Designing a minibinder against a Halanaerobiales acylphosphatase

A tryptophan, the bulkiest of the amino acids, sits near the start of a helix in our target, an acylphosphatase from Halanaerobiales. The site around it includes a glycine-rich loop, a proline and leucine on another loop, and strands carrying a histidine and glutamates. Facing it is a helical minibinder of 66 residues.

Target sequence: MESKVRKHLYISGHVQGVGFRWYTNQQANNLGITGWVKNLNDGRVEAVLVGDKLKVNKMIDLIKQGSPLSEVEDLEIIDEEFQDEFSKFKVKY

Starting binder: SPAFAAQVAGMSEEEARRLLQQLVVIFRERGDDKTGDAAQKKMPNASLETLKEILRGVMEEFRREQ

The predicted pose of the binder on its target:
């Protein structure tokens, strides 16, 4: 079994306009995680994290902490089938 | 941007606090009092590294909104 996972996140709280996407991008690059993060029109942040299971779990903990001005109030995590579809982590707009 | 990232990396604590105070004004002028209040609360006690992290993230979001 491969140790790679794909997780789809919906992040709620004071998470837009507070540097949250740049924080997420920085942490993903540090951990070697691919995928993306974007703001949703309803005020949430959406992310897809692909990488080593332990690194993705660490990433989720960092997302719960959030950027310094953010306040993460809820986090929905959806396990998805691993597909090696990303070469880097991107901020989407 | 790379130029702004380099500028932030070289900032003194006093320079970072001064810029963050200007951002507090901007947040409030745009009607984002919650972010402005959060930033104001952080200024007195935040480490230089925390100040720089705030500046990097928030300013990149402002640039992208342009």
């Amino acid at each position: 079994m491969e140790s790679k996972v794909r997780k789809h996140l919906y992040i709620s709280g004071h998470v837009q306009g507070v540097g949250f996407r740049w924080y997420t991008n920085q942490q993903a690059n540090n951990l070697g995680i691919t995928g993306w993060v974007k703001n949703l029109n309803d005020g949430r942040v959406e992310a897809v994290l692909v990488g080593d299971k332990l690194k993705v779990n660490k990433m989720i903990d960092l997302i719960k902490q959030g950027s310094p001005l953010s306040e993460v109030e809820d986090l929905e995590i959806i396990d998805e089938e691993f597909q090696d579809e990303f070469s880097k982590f991107k901020v989407k707009y | 941007s790379p130029a702004f990232a380099a500028q932030v990396a070289g900032m003194s604590e006093e320079e970072a606090r001064r810029l963050l105070q200007q951002l507090v004004v901007i947040f409030r002028e745009r009607g984002d009092d919650k972010t402005g209040d959060a930033a104001q609360k952080k200024m007195p006690n935040a480490s230089l590294e925390t100040l720089k992290e705030i500046l990097r993230g928030v300013m990149e979001e402002f640039r992208r909104e342009q």

Each round makes one or more swaps in the incumbent, the best design so far, and compares the result with it. All structures and outcomes here come from computer prediction, and none from the bench.

Round 1. Problem: What does V58A/E61P do to the binder's fourth helix? V58 rests against target V18, while E61 hydrogen bonds to the backbone of target G17, G19 and F20. Solution: The pair is predicted to destabilize the complex severely, and the incumbent stays. No reliable binding pose emerges. Proline cannot make the glutamate's bonds and tends to break helices, while alanine offers less nonpolar surface, so either could be responsible.

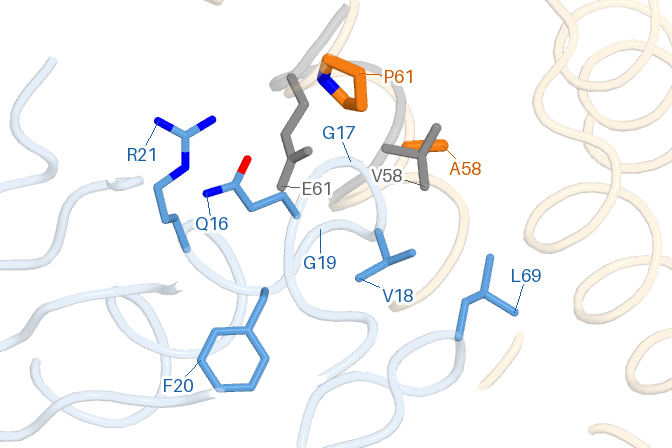
V58A/E61P near target G17, V18, G19 and F20, with old side chains in gray, new ones in orange and target residues in blue. The close-ups each come from a single predicted structure, whose polar contacts are dashed; the text follows the consensus of the predictions, so the two can differ.

Round 2. Problem: How does E61D fare on its own? It shortens the acid that bonds to the backbone of target G17, G19 and F20. Solution: The swap is expected to enhance affinity and is carried forward. D61 lies against G17, hydrogen bonds to the backbone of V18 and G19, and forms a salt bridge with target R21. The shorter side chain probably places its charge where both the loop and the arginine can use it.

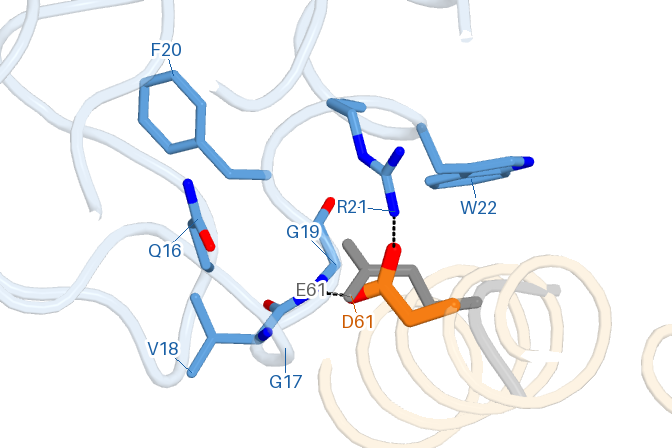
E61D beside target G17, V18, G19 and R21.

Round 3. Problem: What comes of A38I in the third helix, where the alanine only grazes target L69? Solution: This is predicted to stabilize the complex, giving a new incumbent. I38 packs against target L69 and E71, and binder K42 now meets target P68. The larger, branched hydrocarbon seems to fill space that alanine leaves empty.

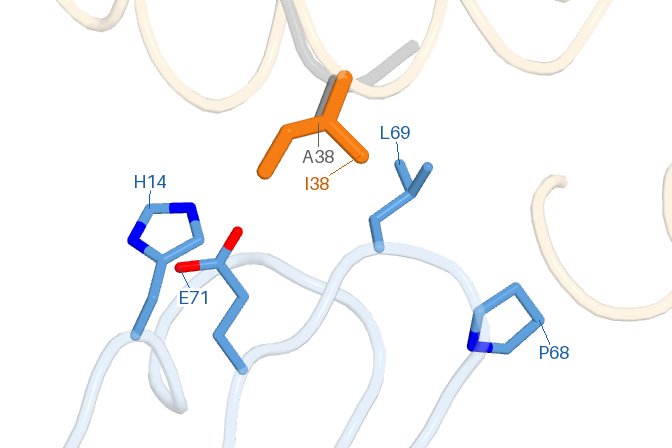
A38I with target P68, L69 and E71.

Round 4. Problem: What happens with K34R/R64H? In the incumbent, K34 touches target H14 and pairs with target E71, while R64 lies against target Y93 and hydrogen bonds to it. Solution: Together the swaps are predicted to be helpful, and both are kept. R34 stays on H14 and forms salt bridges with target E71 and E73. H64 still touches Y93, without the hydrogen bond. Arginine's broad charged tip may suit the neighboring acids, but the gain cannot be assigned to either swap.

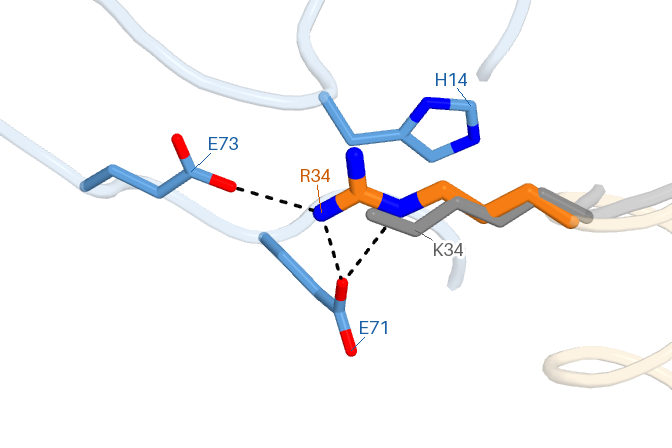
K34R facing target H14, E71 and E73.

Round 5. Problem: Where does R34Y lead? The arginine lies on target H14 and pairs with target E71 and E73. Solution: Affinity is expected to fall, so R34 remains. Y34 keeps the H14 contact and hydrogen bonds to E71, but the salt bridges vanish. Binder T35 also loses touch with target L69, and binder I38 with E71. A neutral ring is probably a poorer partner for this acidic patch than a positive charge.

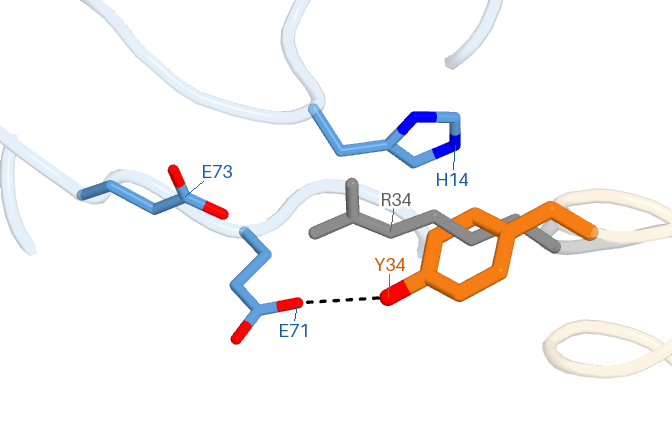
R34Y next to target H14, E71 and E73.

Round 6. Problem: How does the fourth helix respond to E53Q/R56V/E60D? E53 contacts target Y23 and P68, and both R56 and E60 lean on target W22. Solution: The trio is predicted to stabilize the complex and joins the incumbent. Q53 only skims P68, V56 and D60 both lie against W22, and D60 adds a hydrogen bond to target Y93. That bond may help, as may a nonpolar valine beside the tryptophan, though no swap is tested separately.

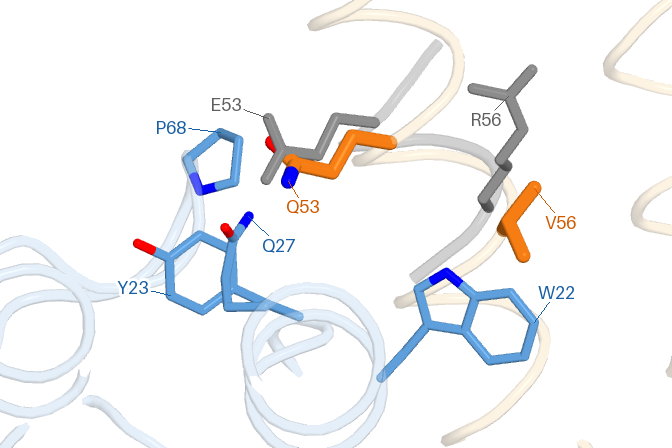
E53Q/R56V near target W22, Y23 and P68.

Round 7. Problem: What is the effect of I38Y, replacing the isoleucine that sits against target L69 and E71? Solution: It is predicted to be harmful, and I38 stays. Y38 touches L69 but not E71, and binder F27 loses its own contact with L69. The large, flat ring may fit this space less well and disturb the packing around the leucine.

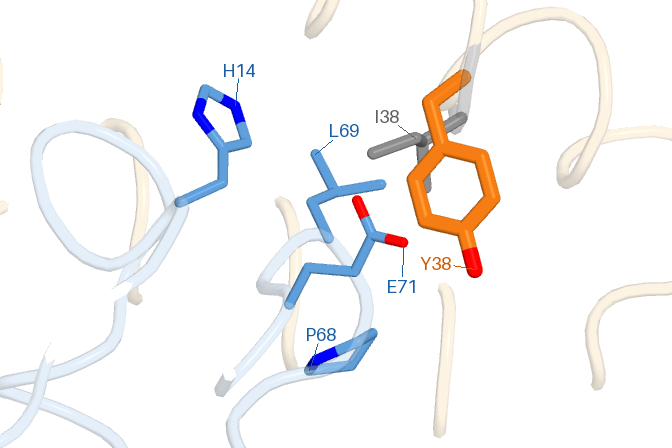
I38Y beside target L69 and E71.

Round 8. Problem: What follows from F27L/R34G? F27, in the second helix, rests on target L69, and R34 engages target H14, E71 and E73. Solution: A large drop in affinity is expected, and the pair is discarded. Neither new residue holds a consistent contact with the target, and binder I38 slips off E71. Glycine removes the charge and may loosen the helix, while leucine has less reach than phenylalanine. Their shares of the loss are unknown.

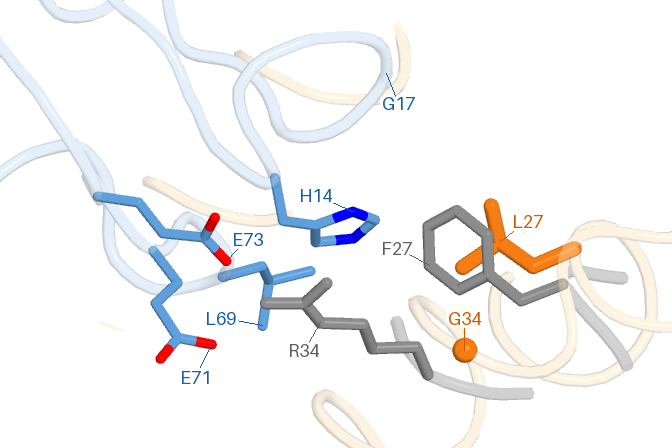
F27L/R34G with target H14, L69, E71 and E73.

Round 9. Problem: What about K42V, at the third-helix lysine that lies against target P68? Solution: The swap is predicted to be harmless but brings no gain, so the incumbent stands. V42 hardly reaches P68, while binder T35 picks up a contact with target V18. The lysine's contact with the proline apparently contributes little.

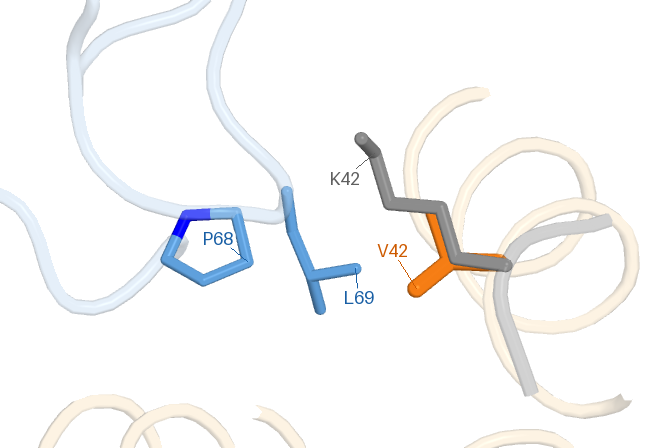
K42V near target P68 and L69.

Round 10. Problem: How does H64N play out where the histidine touches target Y93? Solution: Expected affinity is essentially unchanged, and H64 is retained. N64 also lies against Y93, which suggests that a modest polar side chain serves here with or without a ring.

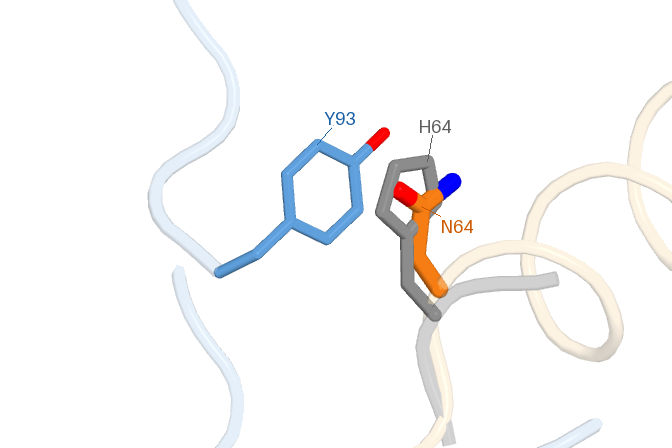
H64N beside target Y93.

Round 11. Problem: What results from F27H/I38A/Q53M? F27 and I38 both press on target L69, I38 also meets target E71, and Q53 brushes target P68. Solution: The combination is predicted to destabilize the complex and is dropped. H27 leaves L69 and just grazes target G17, while A38 keeps L69 but loses E71. M53 contacts target Y23 and P68, binder R34 gains a hydrogen bond to target H14, and binder K42 shifts from P68 to L69. Thinner nonpolar cover on the leucine probably outweighs these additions, in line with round 3, though the swaps are not separated here.

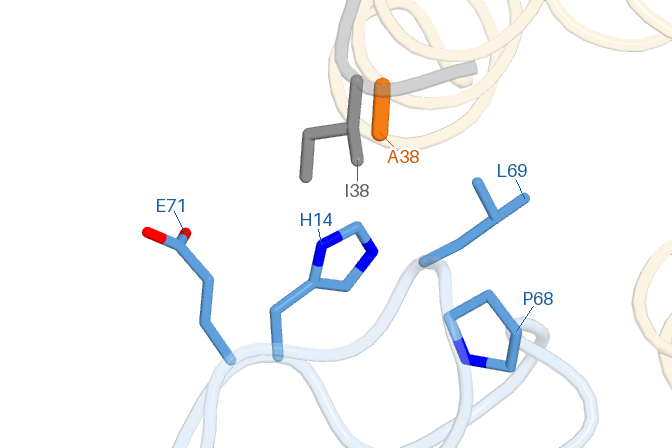
I38A with target H14, P68, L69 and E71.

Round 12. Problem: What does D61Y do at the glycine-rich loop? The aspartate touches target G17, bonds to the backbone of target V18 and G19, and pairs with target R21. Solution: Tyrosine is expected to reduce affinity, so D61 stays. Y61 retains only the G17 contact, and binder V58 comes away from V18. Backbone NH groups and an arginine make a natural home for a negative charge, which tyrosine lacks.

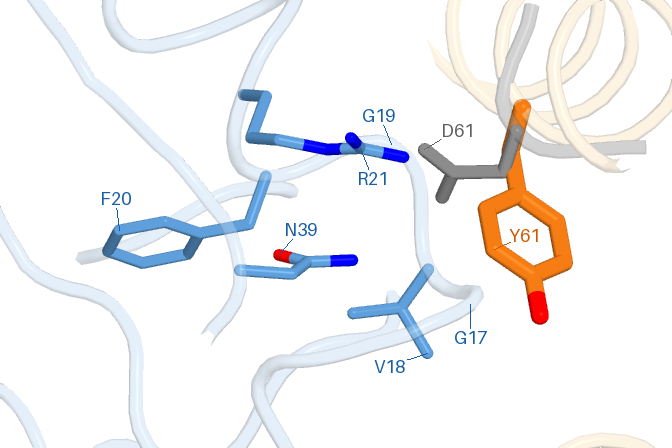
D61Y at target G17, V18, G19 and R21.

Round 13. Problem: How does T50L compare, given that this fourth-helix threonine rests on target P68? Solution: The complex is predicted to be about as stable as before, and the swap is not adopted. L50 lies on P68 too, and binder T35 gains a contact with target V18. Extra hydrocarbon seems to add little at this position.

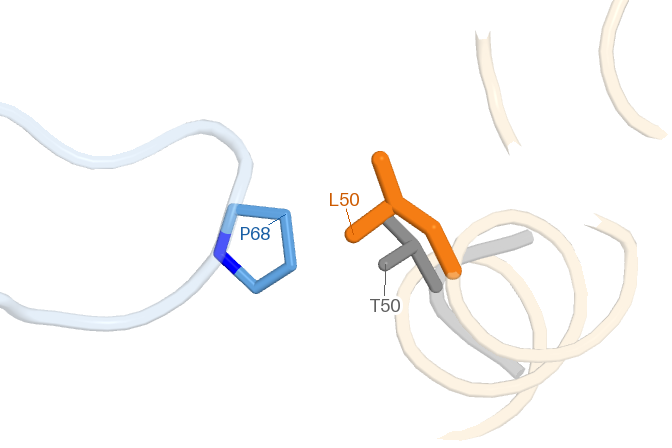
T50L against target P68.

Round 14. Problem: What comes of D32E, in a binder loop where the aspartate only brushes target H14? Solution: The prediction is neutral, leaving the incumbent in place. E32 has no lasting contact with the target. Such a marginal position probably has little to lose.

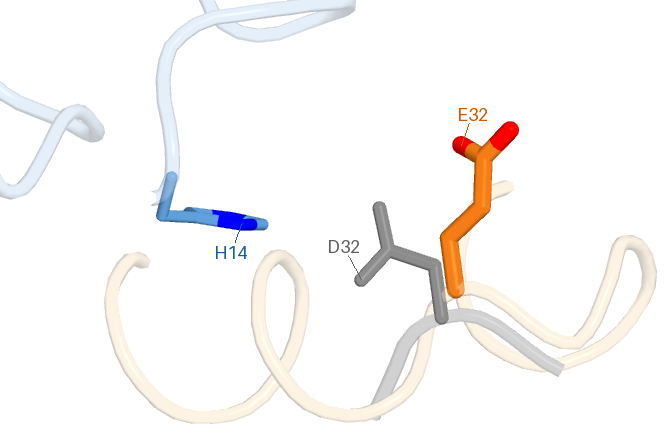
D32E near target H14.

Round 15. Problem: What happens with R34K/K42V? R34 lies on target H14 and pairs with target E71 and E73, and K42 touches target P68. Solution: This pair is predicted to be harmless, with no advantage over the incumbent, which is kept. K34 holds H14 and the E71 salt bridge but lets go of E73, and V42 skims P68 and target L69. Since K42V alone is also neutral, either positive residue appears adequate at position 34, and the E73 bridge looks dispensable.

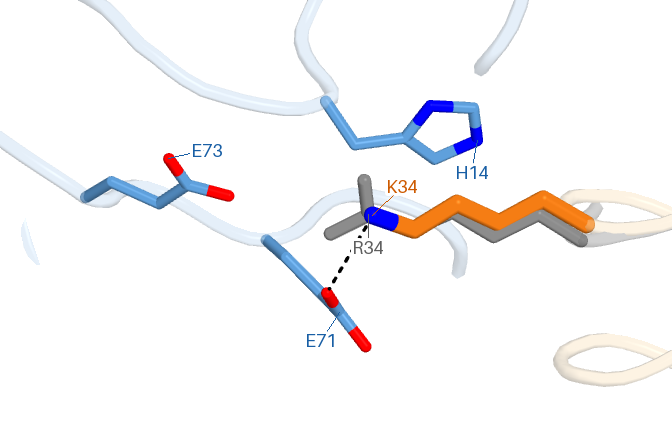
R34K facing target H14, E71 and E73.

Round 16. Problem: How does T35I fare in the third helix? The threonine hydrogen bonds to target H14 and rests against target L69. Solution: The swap is predicted to be very harmful and is rejected. I35 gives up both contacts and lies against target V18 instead. Binder R34 gains a hydrogen bond to H14 but loses its salt bridge with target E73. Both residues are branched, so the likely causes are the missing hydroxyl and the added bulk.

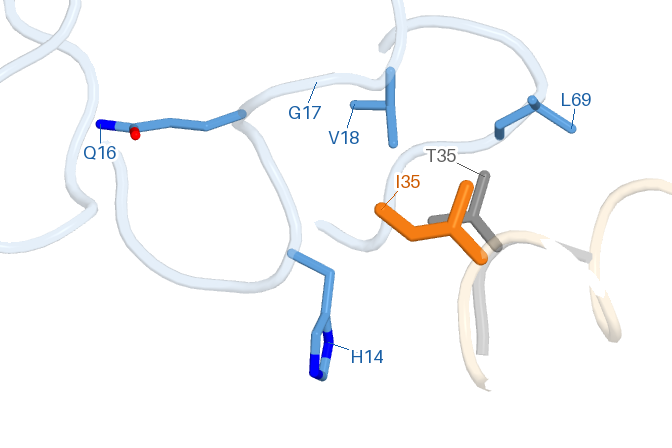
T35I among target H14, V18 and L69.

The best design overall is the incumbent from round 6, carrying K34R/A38I/E53Q/R56V/E60D/E61D/R64H. It is predicted to bind far better than the starting design, and its interface is modelled with confidence.

Final binder: SPAFAAQVAGMSEEEARRLLQQLVVIFRERGDDRTGDIAQKKMPNASLETLKQILVGVMDDFRHEQ

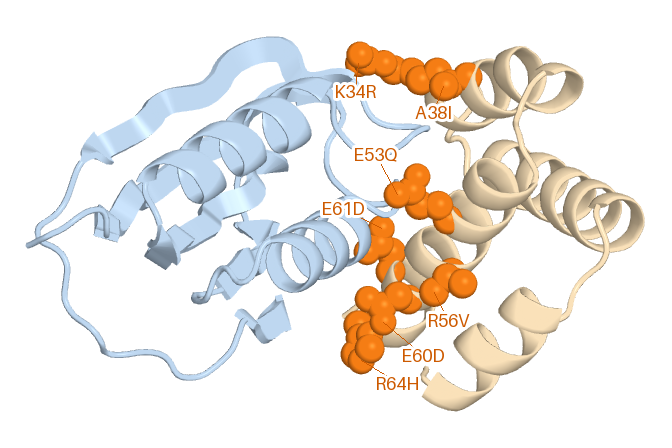
The final complex, with the target in pale blue, the binder in pale orange and side chains that differ from the start as orange spheres.

So what does this target want? The predictions favor a short acid at binder position 61, where aspartate meets the backbone of the target's glycine-rich loop and R21, with binder V58 alongside on target V18. They favor threonine at 35, bonded to target H14, and arginine or lysine at 34, facing target E71. Around target L69 they favor well-fitted nonpolar packing: isoleucine at 38 beats both alanine and tyrosine, and binder F27, A39 and I54 complete the patch.

Binder V56 and D60 cover target W22, with D60 also bonding to target Y93, although their support comes only from a combined swap. Binder positions 32, 42, 50 and 64 tolerate the alternatives tried.

The predictions argue against tyrosine at 34, 38 or 61, and especially against isoleucine at 35. Proline at 61, glycine at 34 and replacements for F27 are also best treated with caution, though each appears only alongside other swaps.